Substitutions in a nanobody against an archaeal PIN domain-containing protein

The target is a PIN domain-containing protein from Archaea: MRWILDACTLIYLIKTDLFSKFMNLTEYSVVIDSSVYQEVVIKGKAGSFPDASTAEISLNKFKIPVISIDITEELAQFRDPGESSCYILAKEEGVCLTSDDRAYKKFLNAGQKVVRLDSFYFEKLNQNKLTKAEFINILKKLESINATKPKSILFFMEKLQKRRGVEQND

The starting nanobody, numbered sequentially like the target, is: QVQLQESGGGLVQAGGSLRLSCTTSGFIDDIDYYSWFRQAPGEEREFVGRIERSSGDARYADSVKGRFTISRDNAKNTFYLQMNSLKTEDTAVYYCAAQSEYLFFGYWGQGTQVTVSS

The two are predicted to dock like this:
């Protein structure tokens, strides 16, 4: 089983400085498609976006495989190459990790396992791999770059209230 | 924690109608989407339609648009698939699913057979 990152999720991990934390928390291997690499690293460098160089360094540091796959047919269904590649690779093996609402709902419609980045971290809290304070800090970082939504934050904060009551009684 | 049970499957003539029900039980507070999928022999599981539990907004696969309607009754914890103008190519095992947007889980029913005869 593997995590397949779309372009926006890769960028969010870079912008929040959470890539190393993410890699330390994951139980699955992590991959990206060559179209995600092209979009984030190659095109990003050509456009002088500082995140592009940081993404390349992070991908190399963690030896993230870049998989080449034909996305021609799927581009008609999905908005961009990174979402298309996530869909194809997840059909073969894995779980798509995306923070885009349109992509998320497209994966749900396809019956594919799909997870949001903020939900990934919440599950690590439920597994006791994060403290409550660490999760709240991660959520604030995601909020600061619009990588999570007010509705999502409200959901998680309500769950933390119920979790606080249980922890206080332990 | 959530159990799903389909009912209403069976044999129907082409051009006919059939209504499937999916009853949900257990802790449903975190369920955001109710969906129908189908799988014909030797084929991959195919999306049929989805309804948002809170809003009632529904969406359909192109192959069933205009013929199939999803609805839900939140008071009964049940959602439905109304299938009209059935075709032989609609023959499949139909699965209901309930999914959370924020948590790592979705729940699936065991499926119900729908057979459309010519």
């Amino acid at each position: 089983m593997r995590w397949i990152l779309d372009a926006c999720t890769l960028i969010y991990l870079i912008k929040t400085d959470l890539f190393s934390k993410f890699m330390n928390l994951t139980e699955y291997s992590v991959v990206i498609d060559s179209s995600v690499y092209q979009e984030v690293v190659i095109k990003g460098k050509a456009g002088s976006f500082p995140d592009a160089s940081t993404a390349e360094i992070s991908l190399n540091k963690f030896k993230i495989p870049v998989i080449s796959i034909d996305i021609t047919e799927e581009l008609a269904q999905f908005r961009d190459p990174g979402e298309s590649s996530c869909y194809i690779l997840a059909k073969e093996e894995g779980v798509c990790l995306t923070s885009d609402d349109r992509a998320y709902k497209k994966f749900l419609n396809a019956g594919q396992k799909v997870v949001r980045l903020d939900s990934f971290y919440f599950e690590k809290l439920n597994q006791n791999k994060l403290t409550k304070a660490e999760f709240i800090n991660i959520l604030k970082k995601l909020e600061s770059i619009n990588a999570t939504k007010p509705k999502s934050i409200l959901f998680f904060m309500e769950k933390l209230q119920k979790r606080r009551g249980v922890e206080q009684n332990d | 924690q959530v159990q799903l049970q389909e009912s209403g499957g069976g044999l129907v003539q082409a051009g006919g109608s059939l209504r499937l029900s999916c009853t949900t039980s257990g802790f449903i507070d975190d369920i955001d989407y109710y969906s129908w999928f189908r799988q014909a022999p030797g084929e991959e599981r195919e999306f049929v339609g989805r309804i948002e539990r809170s809003s009632g907004d529904a969406r359909y696969a192109d192959s069933v648009k205009g013929r199939f309607t999803i609805s839900r009754d939140n008071a009964k914890n049940t959602f439905y698939l109304q299938m009209n103008s059935l075709k032989t190519e609609d023959t499949a095992v139909y699965y209901c699913a309930a999914q959370s947007e924020y948590l790592f889980f979705g729940y699936w029913g065991q499926g119900t057979q729908v057979t459309v005869s010519s």

All structures and binding effects here are computed rather than measured.

Does p.Tyr33Trp/p.Gln99Trp/p.Leu103Phe/p.Phe104Tyr weaken or strengthen binding? It weakens predicted binding. In the parent sequence (the best design so far), binder Tyr33 lies against target Lys105 and Leu108, while Leu103 and Phe104 in CDR3 meet a largely hydrophobic patch including target Val115, Phe120 and Phe122. All four replacements are larger, so crowding is plausible, but no reliable pose emerges to confirm it.

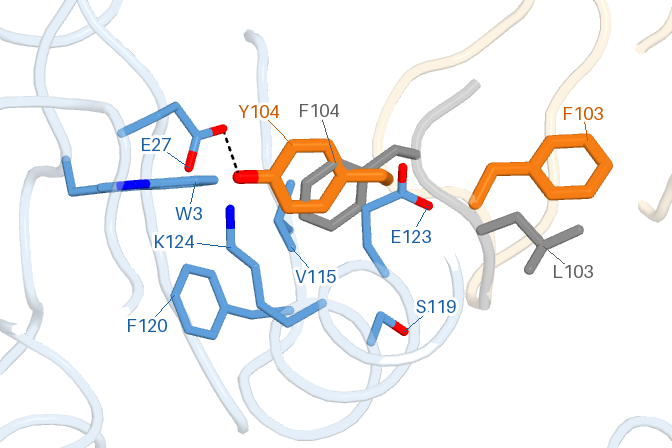
Binder p.Phe104Tyr/p.Leu103Phe is shown with old side chains in gray, new ones in orange and target residues, including Trp3, Val115 and Phe120, in blue. Dashes in these pictures mark polar contacts in a single prediction; the text goes by what most predictions agree on, which may be fewer bonds.

If p.Tyr33Phe/p.Glu52Trp/p.Glu101Trp were made, would binding suffer? Yes, it is predicted to suffer. The mutant's placement is uncertain, but tryptophan cannot keep the salt bridge from binder Glu101 to target Arg116, which may be part of the cost.

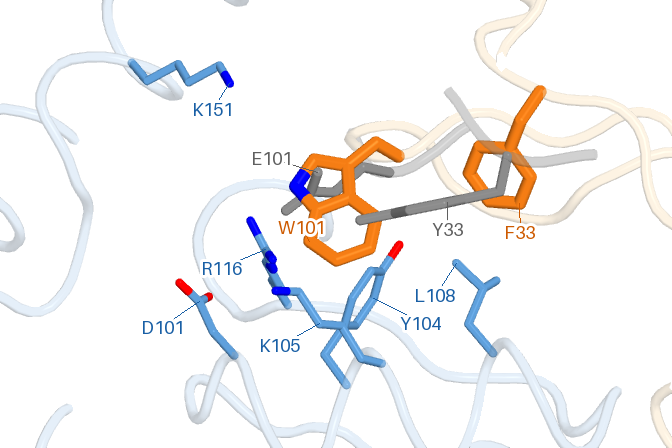
Binder p.Glu101Trp/p.Tyr33Phe appears beside target Lys105, Leu108 and Arg116.

Does p.Arg50Asn/p.Glu101Arg/p.Tyr102Leu/p.Leu103Ile leave affinity intact? No, predicted affinity drops sharply, with no dependable pose. Arginine at binder position 101 would face the like charge of target Arg116, and leucine removes the binder's Tyr102 ring from target Phe155 and Phe156. Either could contribute.

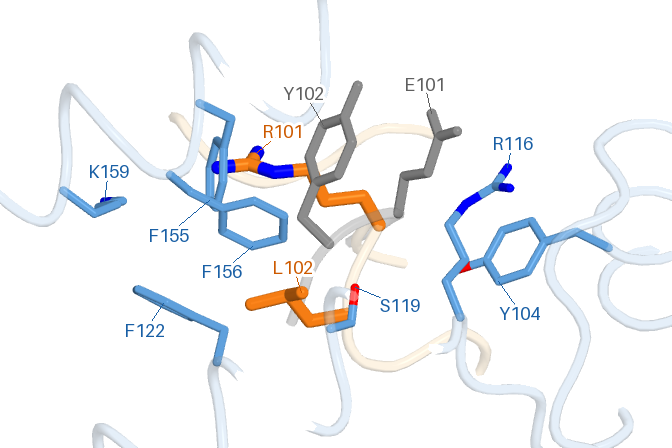
Binder p.Tyr102Leu/p.Glu101Arg is laid onto the parent pose near target Arg116, Phe155 and Phe156.

Does the p.Arg50Tyr/p.Glu101Trp/p.Leu103Tyr mutant still hold onto the target as well as before? No, it is predicted to hold far less well. Aromatic rings replace side chains that hydrogen-bond to target Asn109, pair with target Arg116 and nestle against target Phe122. Where those rings would settle is unclear.

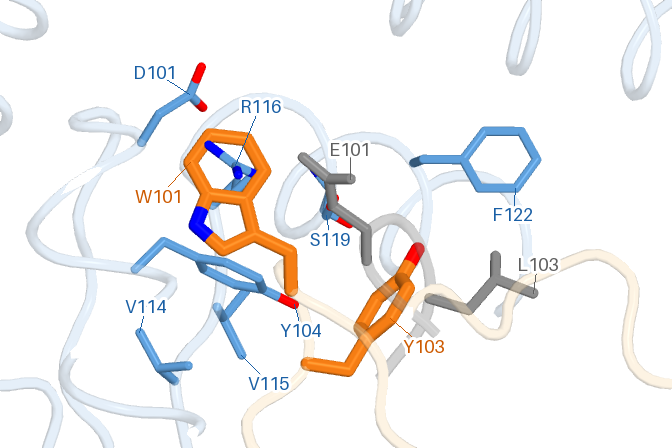
Binder p.Glu101Trp/p.Leu103Tyr is laid onto the parent pose near target Arg116 and Phe122.

Does p.Asp30Leu/p.Tyr33Leu/p.Glu101Ala/p.Tyr102Trp weaken or strengthen binding? It greatly weakens modelled binding. The binder gives up the acids that pair with target Lys159 and Arg116, along with two tyrosines used in packing. Without a trustworthy structure, these costs cannot be separated.

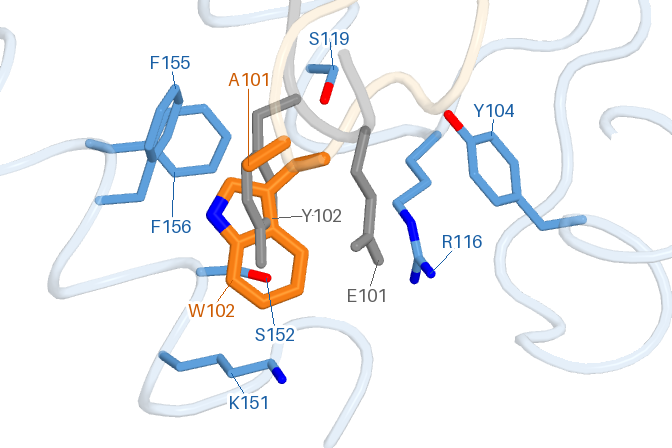
Binder p.Tyr102Trp/p.Glu101Ala appears with target Arg116, Lys151 and Phe155.

If p.Asp30Trp/p.Phe104Ile/p.Phe105Gln/p.Gly106Asp were made, would binding suffer? No, predicted binding improves greatly, and this becomes the parent sequence. In CDR1, Trp30 trades a salt bridge with target Lys159 for packing against it, and still touches target Phe155. In CDR3, the smaller Ile104 leaves target Trp3 and Phe120, keeps Val115 and Glu123, and adds contact with Ser119 and a backbone hydrogen bond to Lys113.

Binder Asp106 forms a salt bridge with that same lysine, where glycine offered nothing, while Gln105 makes no lasting contact. Elsewhere, binder Phe47 and Arg50 gain packing, though Glu44 loses its salt bridge and Glu101 a backbone hydrogen bond. A better-seated CDR3 may explain the gain, but no substitution can be credited alone.

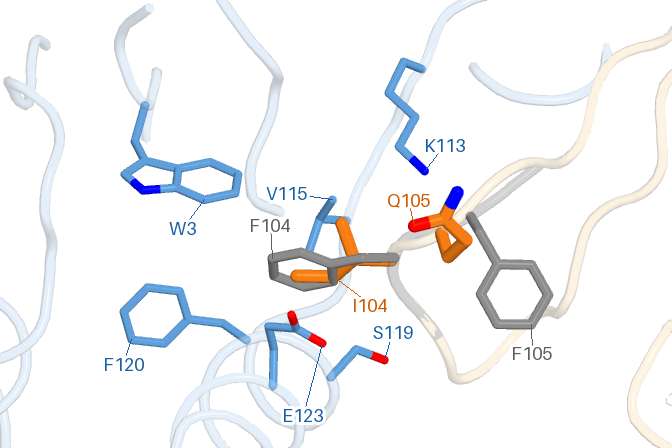
Binder p.Phe104Ile/p.Phe105Gln appears with target Lys113, Val115, Ser119 and Glu123.

Does p.Tyr102Asp leave affinity intact? No, computed affinity falls steeply. Binder Tyr102 rests against target Lys151, Ser152, Phe155 and Phe156. The mutant has no reliable pose, probably because a short, charged side chain cannot cover this partly aromatic helix face.

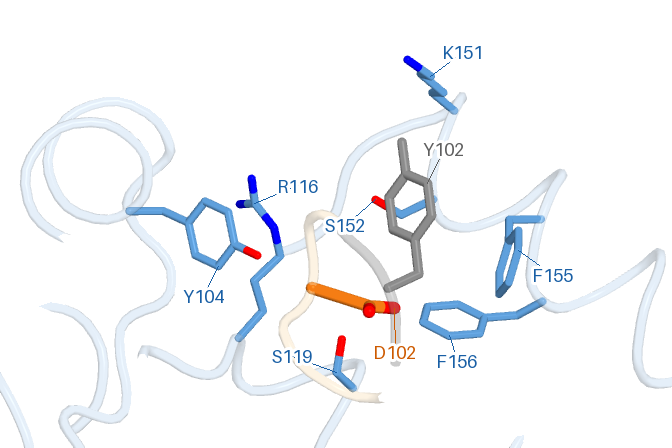
Binder p.Tyr102Asp is laid onto the parent pose near target Lys151, Phe155 and Phe156.

Does the p.Ile28Thr mutant hold on as well as before? Yes, about as well in the prediction, and the parent sequence stays. Neither side chain at this CDR1 position steadily touches the target, which likely explains the indifference.

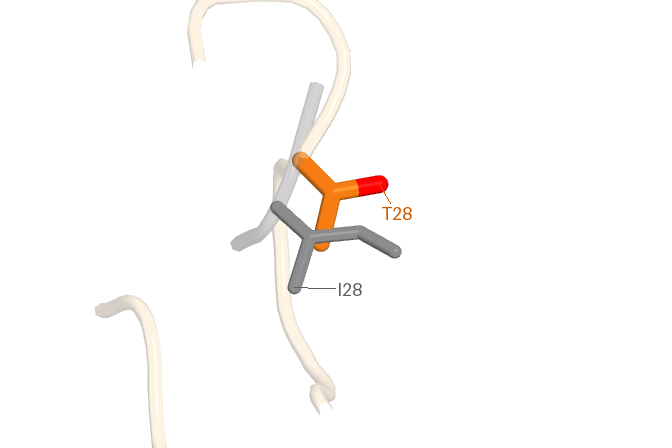
Binder p.Ile28Thr is shown with no target residue close enough to draw.

Does p.Ile31Leu/p.Tyr34Phe/p.Arg59Gln weaken or strengthen binding? It strengthens predicted binding, and all three substitutions carry forward. In CDR2, Arg59 only leans on target Asn109, whereas Gln59 hydrogen-bonds to it, a natural pairing of two amides. Binder Glu44 also regains its salt bridge to target Lys91, amid small shifts in packing. Binder positions 31 and 34 stay off the target, though they could help indirectly.

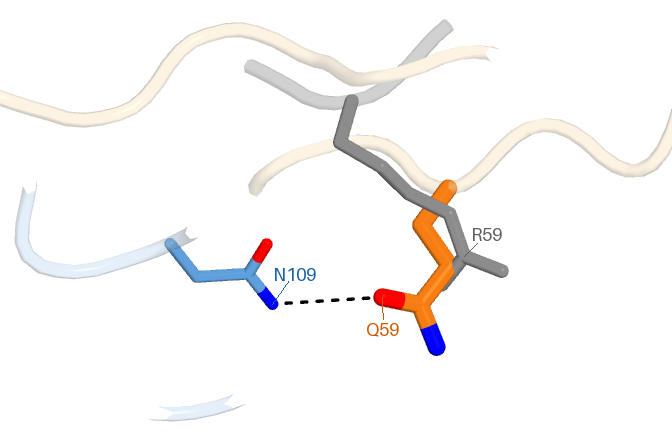
Binder p.Arg59Gln appears beside target Asn109.

If p.Phe27Tyr/p.Arg50Glu/p.Glu101Trp/p.Tyr102Arg were made, would binding suffer? Yes, predicted binding suffers badly, and the pose is unresolved. Binder Glu101 now pairs with target Arg116 and Lys149, so removing it and adding arginine next door probably suits this positive patch poorly. The binder's Tyr102 ring and Arg50 hydrogen-bond donors also go.

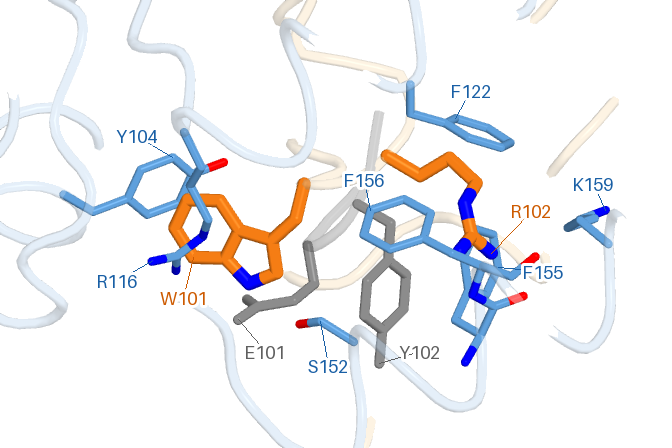
Binder p.Tyr102Arg/p.Glu101Trp is laid onto the parent pose near target Arg116, Phe155 and Lys159.

Does p.Tyr33Arg/p.Arg50Lys/p.Leu103Ile leave affinity intact? No, expected affinity drops a long way, with no firm placement. Binder Arg33 could repel target Lys105, Lys50 lacks arginine's broad hydrogen-bonding head, and Ile103 branches differently from leucine. Which matters most is unknown.

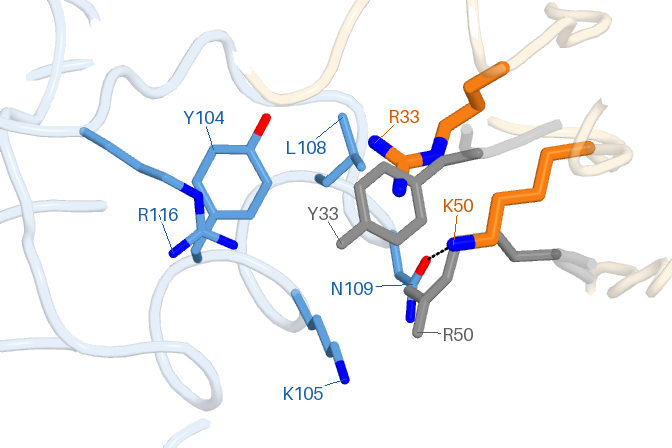
Binder p.Tyr33Arg/p.Arg50Lys appears with target Lys105, Leu108 and Asn109.

Does the p.Arg50Tyr mutant still hold on as well? No, its predicted hold is far weaker. In CDR2, Arg50 hydrogen-bonds to target Asn109 and the backbone of target Lys105. Tyrosine merely lies against target Leu108 and Asn109, and binder Gln59 loses its hydrogen bond too. Packing seems a poor exchange for this polar network.

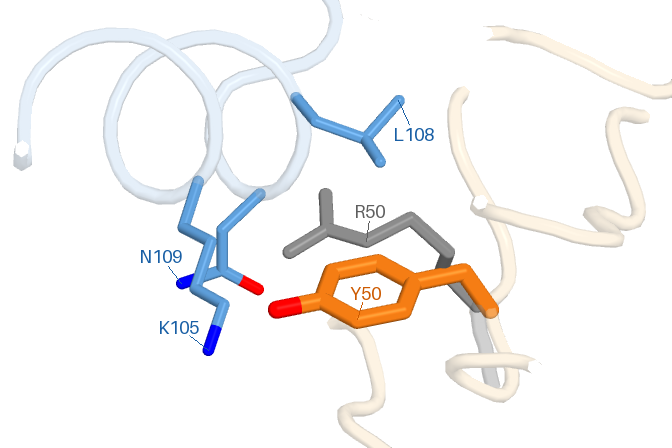
Binder p.Arg50Tyr appears near target Lys105, Leu108 and Asn109, with the parent laid onto the new pose.

Does p.Gln59Arg/p.Gln99Glu/p.Ile104Tyr/p.Asp106Gly weaken or strengthen binding? It weakens computed binding greatly. Binder Arg59 loses the hydrogen bond to target Asn109, Glu99 only grazes target Leu108 where glutamine packed, and Gly106 gives up a faint touch on target Lys113. Binder Tyr104 reaches target Trp3 and Phe120 but leaves Val115 and Ser119, so those aromatic contacts apparently fail to offset the losses.

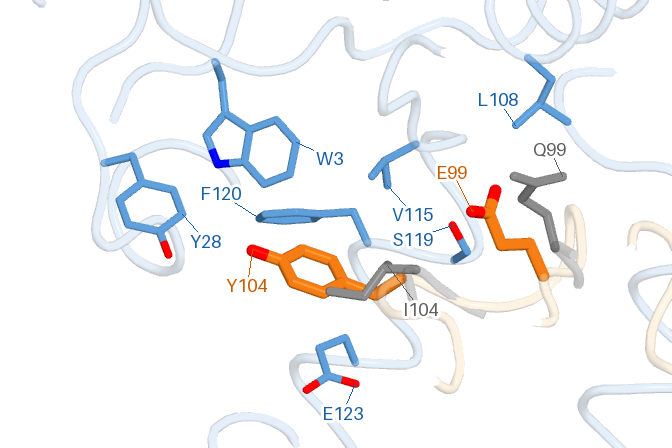
Binder p.Ile104Tyr/p.Gln99Glu appears with target Trp3, Leu108, Val115 and Phe120.

If p.Ser54Asp/p.Gln99Leu/p.Ile104Ala/p.Asp106Gly were made, would binding suffer? Yes, severely, according to the prediction. No convincing complex forms, but alanine is probably too small to replace binder Ile104 against target Val115, Ser119 and Glu123. The other substitutions may share the blame.

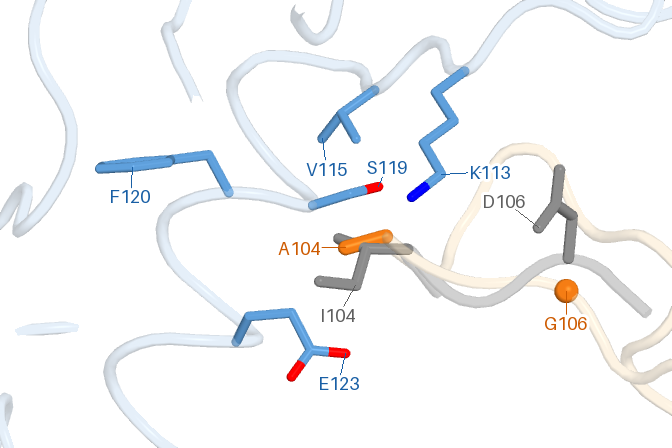
Binder p.Ile104Ala/p.Asp106Gly appears with target Lys113, Val115 and Glu123.

Does p.Glu101Asp leave affinity intact? Predicted affinity actually increases, giving a new parent sequence. Binder Asp101 keeps the salt bridges to target Arg116 and Lys149, adds one to Lys151, and gains backbone hydrogen bonds to Arg116 and Ser119. Being one methylene shorter seems to seat the charge better in this basic cluster, even though the target's own Asp101 remains close.

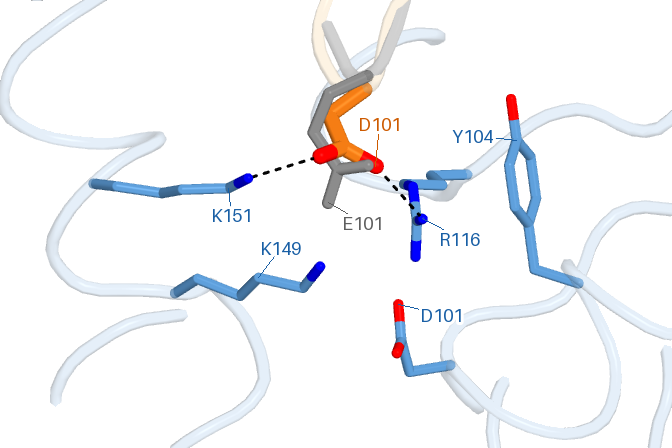
Binder p.Glu101Asp appears among target Asp101, Arg116, Lys149 and Lys151.

Does the p.Leu103Asn mutant hold on as well as before? No, it is modelled to hold far less well and cannot be placed with confidence. Binder Leu103 sits against target Phe122. Asparagine is similar in size but polar, suggesting that this contact needs a hydrophobic side chain.

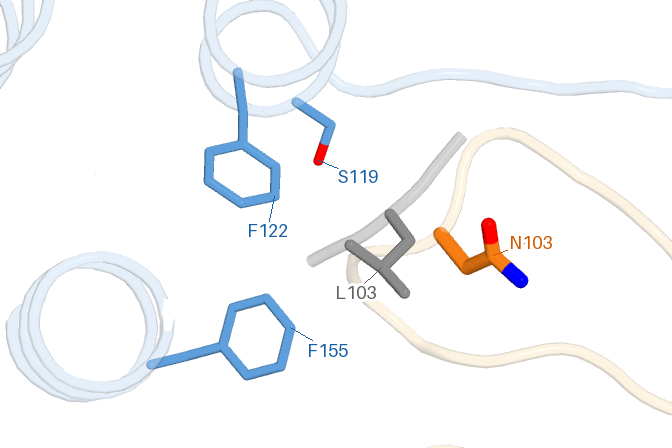
Binder p.Leu103Asn appears with target Ser119, Phe122 and Phe155.

Does p.Gln59Arg/p.Tyr102Phe/p.Asp106Gly weaken or strengthen binding? It sharply weakens predicted binding and leaves the pose uncertain. Phenylalanine keeps the ring at binder position 102, and its missing hydroxyl cannot be singled out, because the side chains meeting target Asn109 and Lys113 change as well.

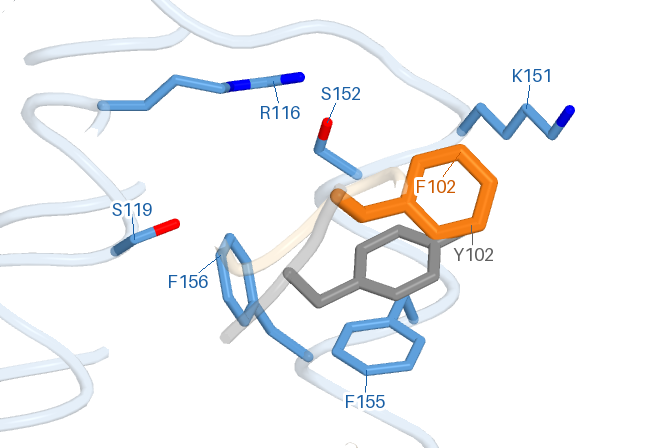
Binder p.Tyr102Phe appears with target Ser152, Phe155 and Phe156.

If p.Gln59Arg/p.Asp101Glu/p.Ile104Val/p.Asp106Gly were made, would binding suffer? Yes, predicted binding suffers heavily. Binder Arg59 only brushes target Asn109, and Glu101 keeps the salt bridge to target Arg116 but loses those to Lys149 and Lys151. Binder Val104 no longer reaches target Ser119, nor Gly106 target Lys113. These losses plausibly add up.

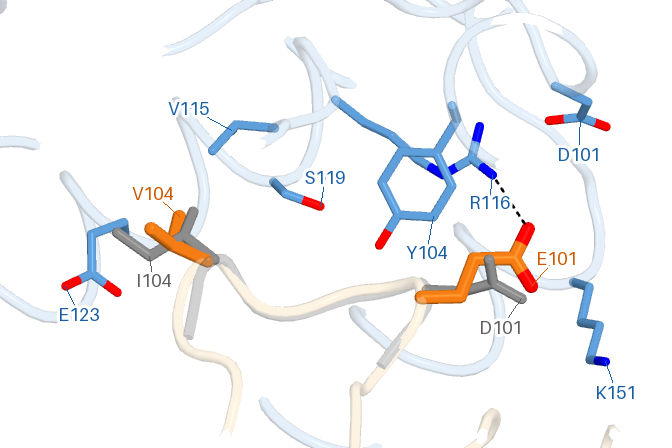
Binder p.Asp101Glu/p.Ile104Val appears with target Val115, Arg116, Ser119 and Lys151.

The best design overall carries p.Asp30Trp/p.Ile31Leu/p.Tyr34Phe/p.Arg59Gln/p.Glu101Asp/p.Phe104Ile/p.Phe105Gln/p.Gly106Asp. Its interface is confidently modelled, and its predicted binding is far better than that of the starting nanobody.

Its sequence is: QVQLQESGGGLVQAGGSLRLSCTTSGFIDWLDYFSWFRQAPGEEREFVGRIERSSGDAQYADSVKGRFTISRDNAKNTFYLQMNSLKTEDTAVYYCAAQSDYLIQDYWGQGTQVTVSS

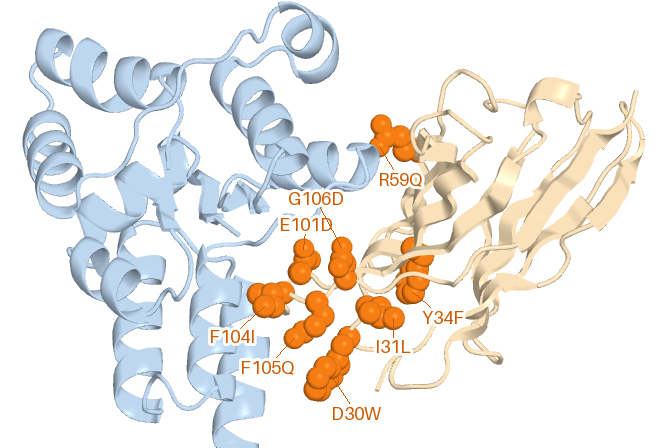
The whole final complex shows the target in pale blue and the binder in pale orange, with side chains that differ from the start as orange spheres.

The predictions favor a binder whose CDR3 matches both charged and hydrophobic parts of this target. Single substitutions give the clearest evidence: a short acid at binder position 101 for target Arg116, Lys149 and Lys151, tyrosine at 102 for target Phe155 and Phe156, and leucine at 103 for target Phe122. In CDR2, they support arginine at 50, hydrogen-bonding to target Asn109 and the Lys105 backbone.

Evidence from combined substitutions also favors binder Trp30 against target Phe155 and Lys159, Gln59 beside target Asn109, a medium-sized aliphatic Ile104 on target Val115, and Asp106 near target Lys113. Binder Tyr33 looks worth keeping, though it is never changed alone. The predictions argue against charge at binder position 102, a polar side chain at 103 and an aromatic ring at 50, and every mutant lacking an acid at 101 fares worse.